Designing a nanobody against a pectinesterase inhibitor domain-containing protein

The starting design is a nanobody that sits against a mostly helical surface of its target, a pectinesterase inhibitor domain-containing protein. Binding has not been measured; every structure and outcome here is a computed prediction.

Target: MRSKIFTFLLLSLVFPHYMFHQPLIFVNGDMKLIQETCKNTKYYDLCVSSLKTNATSTKTDTKGLALIMIGVGMANATATSSYLSSQLLSTAPNDPTMKKVLRECADKYGYAANALQDSVQDLATESYDYAYMHVMGASDYPNACRNAFRRYPGLAYPSELARREDGLKHICDVVLGMIDHLGL

Starting binder: QVQLVESGGGLVQAGGSLRLSCAASGSDFSIALMGWYRQAPGKQRELVAVIDRDGKTIYADSVEGRSTISSDNAKNTVYLQLSSLKPEDTAVYYCNAIVRRLGGRRGYAGYWGQGTQVTVSS

Predicted structure:
């Protein structure tokens, strides 16, 4: 009548995978999942180190890992926009060309953060092609900033800004690798 | 591999119009998105417009109201109609495609065309 007496044997034979697959696999898979996910990215060490600084990384799936990396990119882009705004405020009043370029660059890094935010919405609706496009776009905005400096041969492109450009591009390349994996 | 070939650029007077075309060719892929970027002299590439297979479009603010993107999905071809052109629209226009790879390693890939020059004289 109640086959619950055989519940452990039948659940062990039929449901042991059922009962232990879901939570244990995800928990253990999350530890392995970080490594497997990062192997699909261009910058493995950056991927792993960035994810390990967030405690949620061991408690989520591949989409969650991508969302965490997008958050790292958004924070990086926002911090660079703030850096450029501070450089703008410290620029001498008689250098209007530098002020114009710094303002343009601050806007471009803001646009990069917005594009990354758009990719969060795309992932929420499983629109992986749009997410891929938005992250590609975010990675391209730093180039628009460098181009703004190149319009004026007398302006030097600051080494700190070059470092920040590379940092954001590398983060975006990691995210692109994660989205590529999700679209499989 | 996927190749993108742009055409339709040229010299045009301010206020004029041009229609750009981009055809995608290759094997073992399906198009997810196609679009247009542009790169002006001394500037880096920026988005102009994008269209998906369902006909949904996104436009950059700088060209909204002055551009129309459309597609012929049967030919894997995208078109960009530019109107009310200004000297600041002078750039190389690049086609972009986001595809799903169907053979070999599956997943997304992004491709760029070689570009077509648009020159707007005052």
């Amino acid at each position: 009548m109640r086959s619950k007496i055989f519940t452990f044997l039948l659940l062990s034979l039929v449901f042991p995978h059922y009962m232990f697959h879901q939570p244990l696999i995800f928990v253990n898979g999350d530890m392995k999942l970080i490594q497997e996910t990062c192997k699909n990215t261009k910058y493995y060490d950056l991927c792993v180190s960035s994810l390990k600084t967030n405690a949620t990384s061991t408690k989520t799936d591949t989409k969650g890992l991508a969302l965490i990396m997008i958050g790292v990119g958004m924070a990086n882009a926002t911090a660079t926009s703030s850096y450029l705004s501070s450089q703008l405020l410290s620029t001498a009043p008689n250098d209007p060309t530098m002020k114009k370029v710094l303002r343009e660059c601050a806007d471009k890094y803001g646009y990069a953060a917005n594009a990354l935010q758009d990719s969060v919405q795309d992932l929420a609706t499983e629109s992986y092609d749009y997410a891929y496009m938005h992250v590609m776009g975010a990675s391209d905005y730093p180039n628009a900033c460098r181009n703004a400096f190149r319009r004026y041969p007398g302006l030097a492109y600051p080494s700190e800004l070059a470092r920040r450009e590379d940092g954001l591009k590398h983060i975006c390349d990691v995210v692109l690798g994660m989205i590529d994996h999700l679209g499989l | 591999q996927v190749q993108l070939v742009e055409s339709g650029g040229g010299l045009v007077q301010a206020g004029g119009s041009l229609r750009l075309s981009c055809a995608a060719s290759g094997s073992d892929f399906s198009i997810a998105l196609m679009g247009w970027y542009r790169q002006a002299p001394g500037k880096q590439r920026e988005l102009v417009a994008v269209i998906d297979r369902d006909g949904k479009t996104i436009y950059a603010d700088s060209v909204e109201g002055r551009s129309t993107i459309s597609s012929d999905n049967a030919k894997n071809t995208v078109y960009l109609q530019l109107s009310s052109l200004k000297p600041e629209d002078t750039a190389v226009y690049y086609c972009n495609a986001i595809v799903r790879r169907l053979g070999g390693r599956r997943g997304y890939a992004g491709y760029w065309g070689q570009g077509t020059q648009v020159t707007v004289s005052s």

Numbering runs sequentially along each chain, not by an antibody scheme. The binder's CDR1 and CDR2 loops rest against target Asp129, Tyr130 and Met133, while CDR3 reaches Tyr132 and Asp180. Every swap is made in the binder, and each variant is built on and compared with the best design so far.

After Tyr108→Arg in CDR3, does binding go down? No, predicted binding rises sharply, and the swap is carried forward. Tyrosine lies against target Tyr128, Asp129 and Tyr132, its backbone hydrogen-bonded to Asp180. Arginine keeps these contacts, adding a salt bridge to Asp129 and hydrogen bonds to the target backbone at Ile179, Asp180 and Leu182. Its long, positive side chain seems well suited to this acidic patch. Binder Arg100 also gains a salt bridge to Asp129.

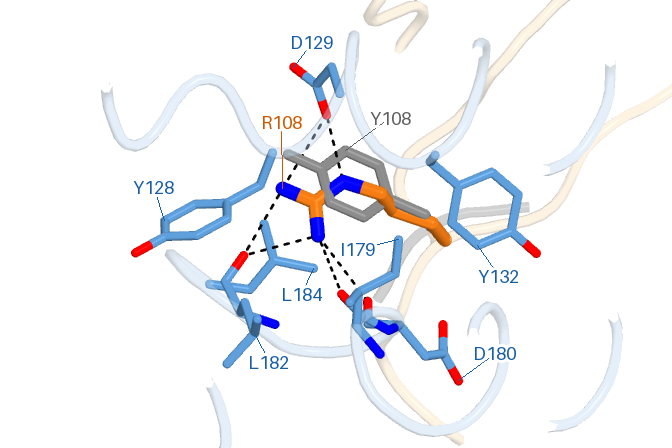
Tyr108→Arg, with the old side chain gray, the new one orange, and target residues including Asp129, Tyr132 and Asp180 blue. These views use one predicted model apiece and draw its polar contacts as dashes; the text follows the consensus of the predictions, so the two can differ.

Does combining Lys56→Ser in CDR2 with Arg100→Ile, Arg106→Phe and Arg108→Asn in CDR3 damage binding? It does; modelled binding suffers badly, and the binder cannot be placed reliably. Removing the arginines that pair with target Asp129 is a plausible cause, though no swap is isolated.

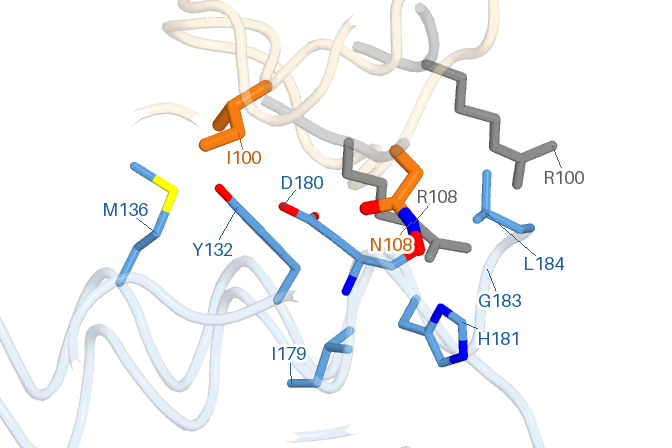
Arg108→Asn and Arg100→Ile, with target Tyr132, Asp180 and Leu184.

If Arg108→Met were adopted, would it be worth keeping? No, predicted binding declines steeply. Methionine still lies against target Asp129 and Tyr132, but the salt bridge and side-chain hydrogen bonds vanish and the binder shifts. Length alone apparently cannot replace arginine's charged tip.

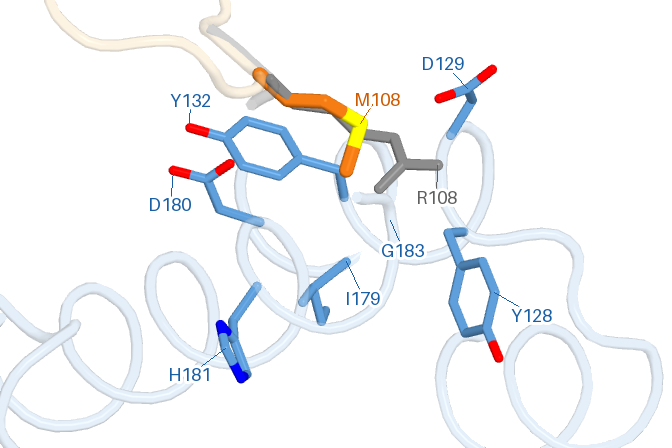
Arg108→Met, with target Asp129, Tyr132 and Asp180.

After Val50→Leu and Lys56→Tyr in CDR2, plus Arg100→Trp and Arg108→Asp, does binding fall? Yes, it is predicted to fall a long way, with no dependable binding position. Aspartate at 108 would bring negative charge toward target Asp129 and Asp180, which may repel it, although the other swaps could contribute.

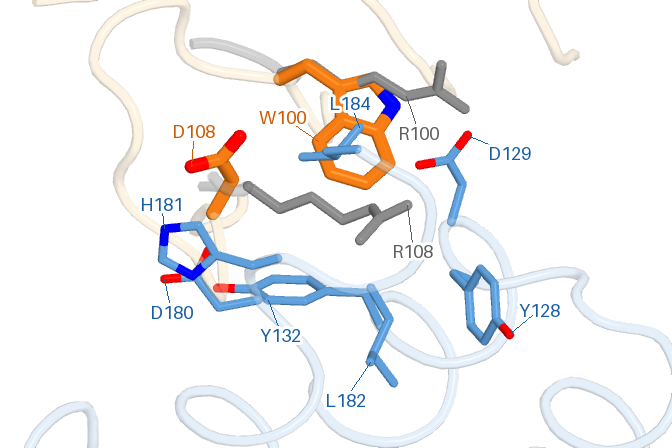
Arg108→Asp and Arg100→Trp laid onto the earlier design's pose, with target Asp129, Tyr132 and Asp180.

Does Leu33→Phe in CDR1, together with Arg100→Lys, Arg108→Gly and Gly110→Arg in CDR3, harm binding? It does; computed binding is far poorer and the placement uncertain. Glycine cannot supply arginine's side-chain bonds, and the larger residues at 33 and 110 might crowd the target helix around Tyr132 and Met133.

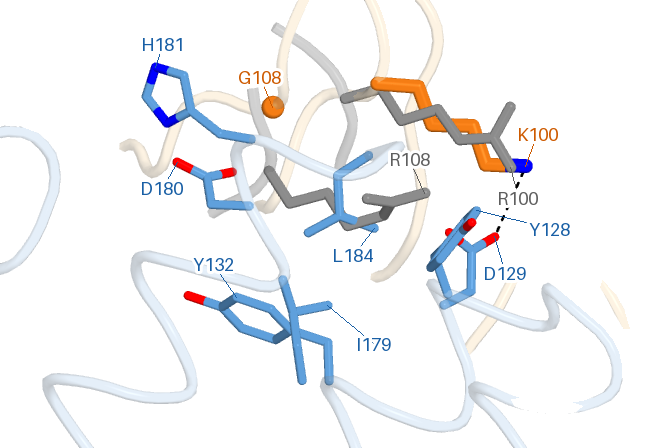
Arg108→Gly and Arg100→Lys, with target Asp129, Asp180 and Leu184.

Would Leu33→Trp be worth keeping? No, predicted binding declines. Leucine nestles against target Asp129, Tyr130 and Met133, whereas tryptophan retains only Tyr130. Its broad ring probably fits this spot less well.

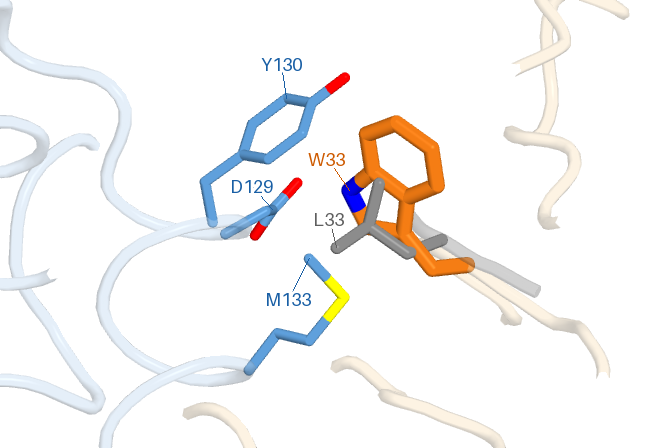
Leu33→Trp, with target Asp129, Tyr130 and Met133.

After Val50→Ser and Asp52→Gly in CDR2, plus Arg100→Gln and Arg108→Lys, does binding drop? Yes, modelled binding drops heavily. Binder Ser50 gains a hydrogen bond to target Tyr130, and Lys108 still pairs with Asp129, but lysine misses arginine's bonds to the target backbone at Ile179 and Leu182. The salt bridges from binder positions 100 and 101 also go. Positive charge at 108 is thus not enough in this combination.

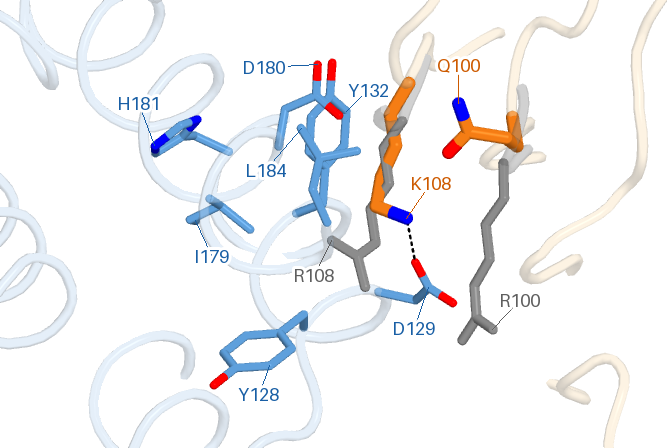
Arg108→Lys and Arg100→Gln, with target Asp129, Tyr132 and Asp180.

Does Arg101→Gln in CDR3 damage binding? It doesn't; predicted binding is about level, and the best design so far stays unchanged. The salt bridge to target Asp180 disappears and glutamine finds no lasting contact, suggesting that this bridge contributes little.

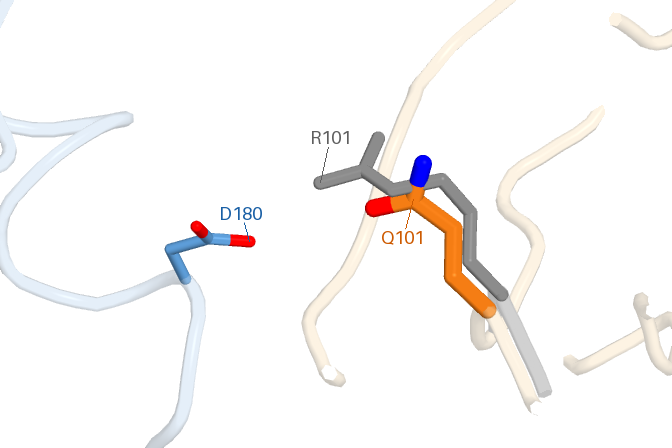
Arg101→Gln, with target Asp180.

If Asp28→Thr and Ala32→Ser in CDR1 were adopted with Arg108→Tyr and Ala109→Gly in CDR3, would they be worth keeping? No, expected binding declines greatly. Binder positions 28, 32 and 109 have little or no target contact either way, while 108 and 100 lose their salt bridges to target Asp129. The return to tyrosine is the likeliest cause, since it undoes the earlier gain.

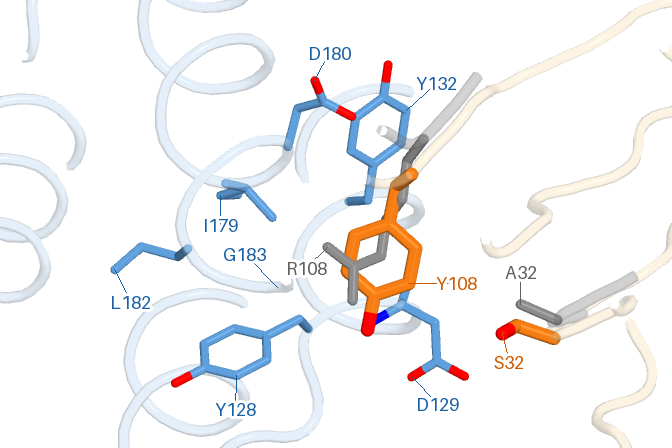
Arg108→Tyr and Ala32→Ser, with target Asp129, Tyr132 and Gly183.

After Leu33→Arg, Asp52→Ser, Gly107→Leu and Arg108→Gly, spread across the three loops, does binding weaken? Yes, it is predicted to weaken severely, and no convincing complex emerges. Both leucine's fit against target Met133 and arginine's pairing with Asp129 are given up, so the blame cannot be assigned to one swap.

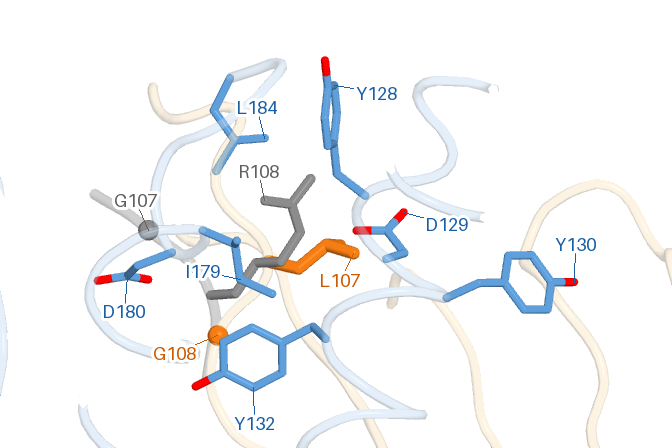
Arg108→Gly and Gly107→Leu laid onto the earlier design's pose, with target Asp129, Asp180 and Leu184.

Does Ile98→Pro, at the base of CDR3, hurt binding? It does; computed binding suffers greatly, leaving the binder's position unresolved. Isoleucine provides a nonpolar surface for target Tyr132 and Met133. Proline may both remove that support and distort the backbone leading into the loop.

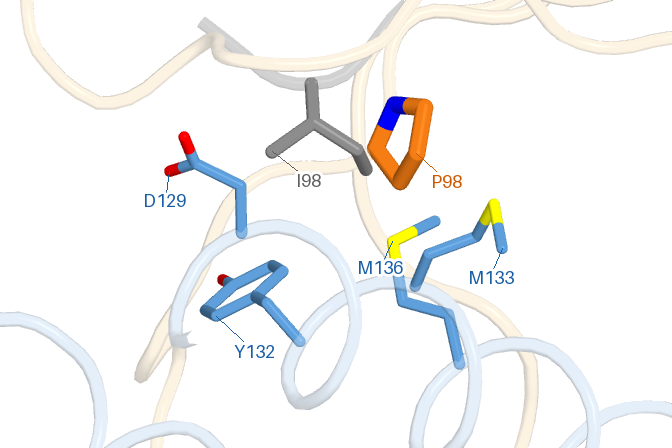
Ile98→Pro laid onto the earlier design's pose, with target Tyr132, Met133 and Met136.

Would Ser30→Ile, Ala32→Leu and Leu33→Ile in CDR1, with Leu102→Arg in CDR3, be worth adopting? Yes, predicted binding improves, and all four are carried forward. Binder Ile33 trades target Tyr130 for Tyr132, Leu32 only grazes the target, and positions 30 and 102 make no lasting contact. The binder shifts, bringing its framework residues Gly42, Lys43 and Gln44 to target Arg150, Asn147 and Asn143, respectively, while its Arg100 loses the bridge to Asp129. The added framework contact may explain the gain, but no single swap can be credited.

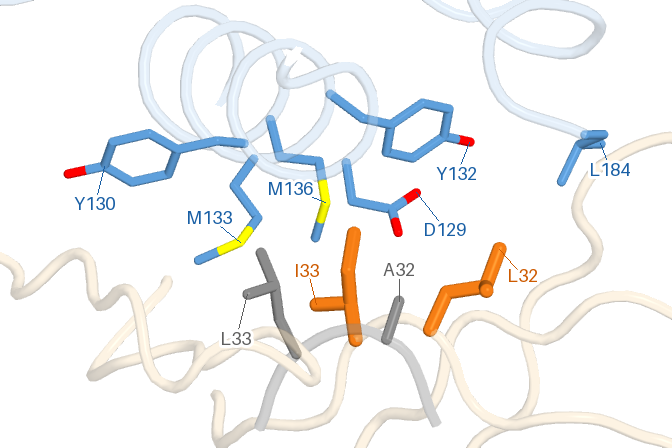
Leu33→Ile and Ala32→Leu, with target Asp129, Tyr132, Met133 and Leu184.

After Ile33→Pro, Lys56→Ser, Ile58→Phe and Gly107→Asp, does binding go down? Yes, modelled binding plunges, with no trustworthy placement. Before these swaps, CDR2's Lys56 hydrogen-bonds to target Ser127, and its neighbor Ile58 rests on target Tyr130, Met133 and His134. Disturbing those contacts, constraining CDR1 with proline, or putting an acid near target Asp180 could each contribute.

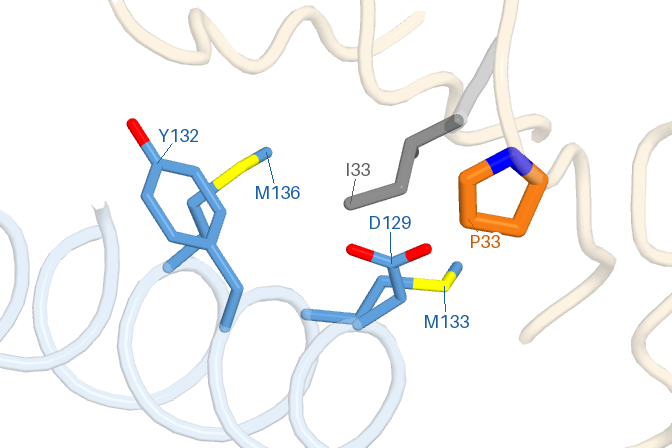
Ile33→Pro, with target Asp129, Tyr132, Met133 and Met136.

Does Arg105→Pro in CDR3 damage binding? It does; predicted binding suffers. Arginine only brushes target Asn40 and Asp180, and proline makes no steady contact. Binder Gly42 also loses its backbone hydrogen bond to target Arg150, so a stiffer loop may alter how the whole binder sits.

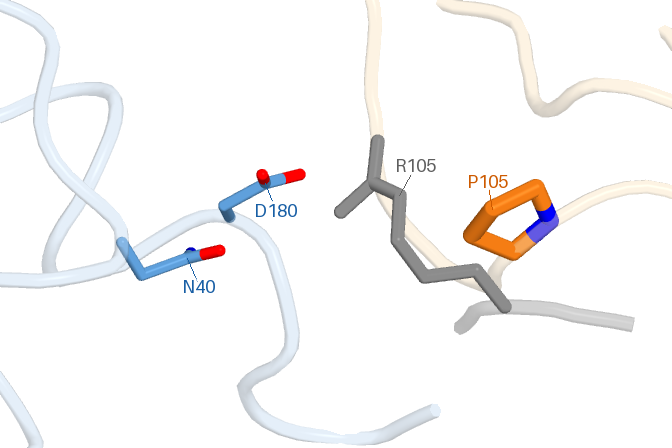
Arg105→Pro, with target Asn40 and Asp180.

If Asp52→Pro were adopted in CDR2, would it be worth keeping? No, expected binding declines sharply. This position's contact moves from target Met133 to Tyr130. Despite some new contacts elsewhere, binder Ile33 loses target Tyr132 and binder Gln44 loses Arg150, suggesting a disturbance well beyond the swapped residue.

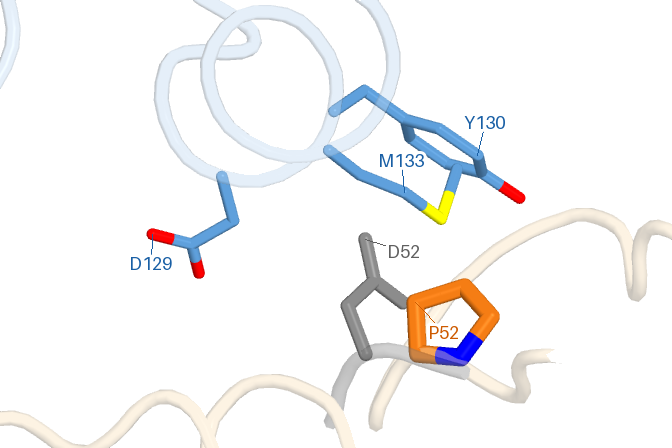
Asp52→Pro, with target Asp129, Tyr130 and Met133.

After Leu32→Ser, Arg108→Tyr, Ala109→Gly and Gly110→Ala, does binding fall? Yes, computed binding falls steeply. Binder Ser32 gains a hydrogen bond to target Asp129 and binder Ala110 meets Tyr132, but tyrosine at 108 merely skims Asp180. The gains seem too small to offset losing arginine's bonds and the hold of binder Gln44 on target Arg150.

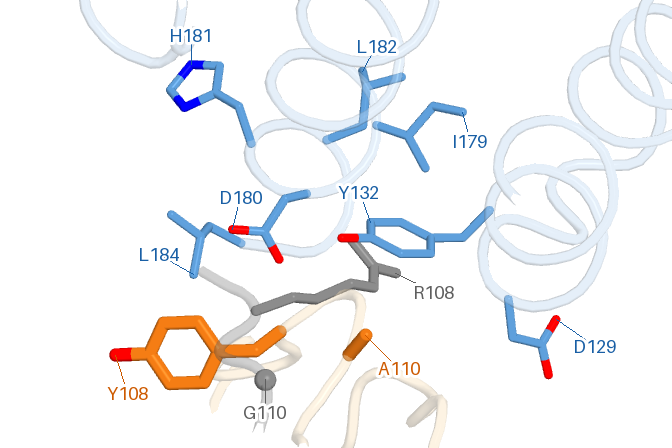
Arg108→Tyr and Gly110→Ala, with target Asp129, Tyr132 and Asp180.

Does Gly104→Val in CDR3 harm binding? It doesn't; predicted binding improves, and the swap is kept. Neither residue holds any steady contact with the target, so direct contacts do not explain this. Valine may restrict the loop's shape: binder Gly107 gains a backbone hydrogen bond and Arg108 a salt bridge, both with target Asp180. Some contacts lapse, including Arg108's bond to target Ile179, and binder Lys43 approaches the similarly charged target Arg151.

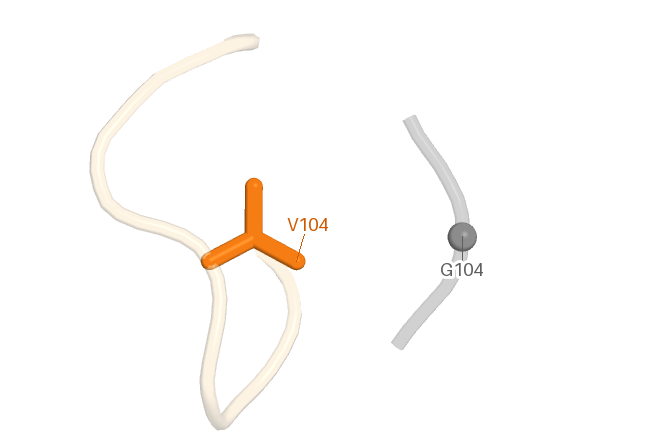
Gly104→Val, with the old binder laid onto the new pose and no target residue close enough to draw.

The best design overall carries Ser30→Ile, Ala32→Leu, Leu33→Ile, Leu102→Arg, Gly104→Val and Tyr108→Arg. It is predicted to bind far better than the start, with a confidently modelled interface.

Final binder: QVQLVESGGGLVQAGGSLRLSCAASGSDFIILIMGWYRQAPGKQRELVAVIDRDGKTIYADSVEGRSTISSDNAKNTVYLQLSSLKPEDTAVYYCNAIVRRRGVRRGRAGYWGQGTQVTVSS

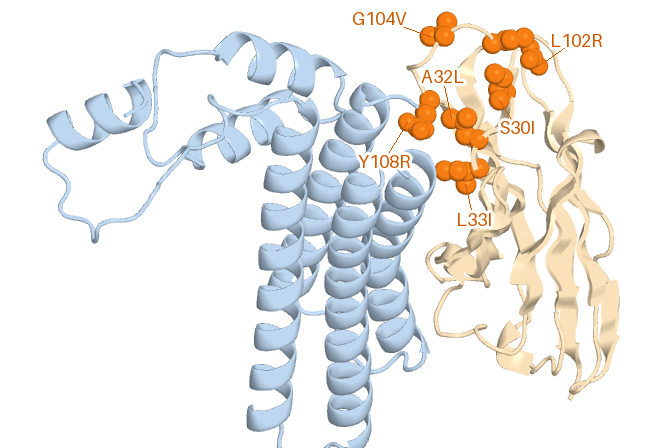
The final complex, with the target pale blue, the binder pale orange, and side chains that differ from the start as orange spheres.

What does this target want from a binder? Above all, the predictions favor arginine at binder position 108, lying against target Tyr132 and pairing with Asp129 and Asp180. Tyrosine and methionine are far poorer there, and every combination that removes the arginine fares badly.

They also favor branched nonpolar side chains along the target helix from Tyr130 to Met136: leucine or isoleucine at binder position 33 and isoleucine at 98, accompanied by Val50 and Ile58, neither of which is tested alone. The binder's framework extends the modelled interface, with residues 42 to 45 against target Asn143 to Arg150, Leu47 against Asp140, and Asp61 paired with target Lys108.

The predictions argue against tryptophan at binder position 33 and proline at 52, 98 or 105. They also caution against judging by contacts alone: the salt bridge from binder Arg101 appears dispensable, while valine is favored over glycine at 104 without any steady contact of its own.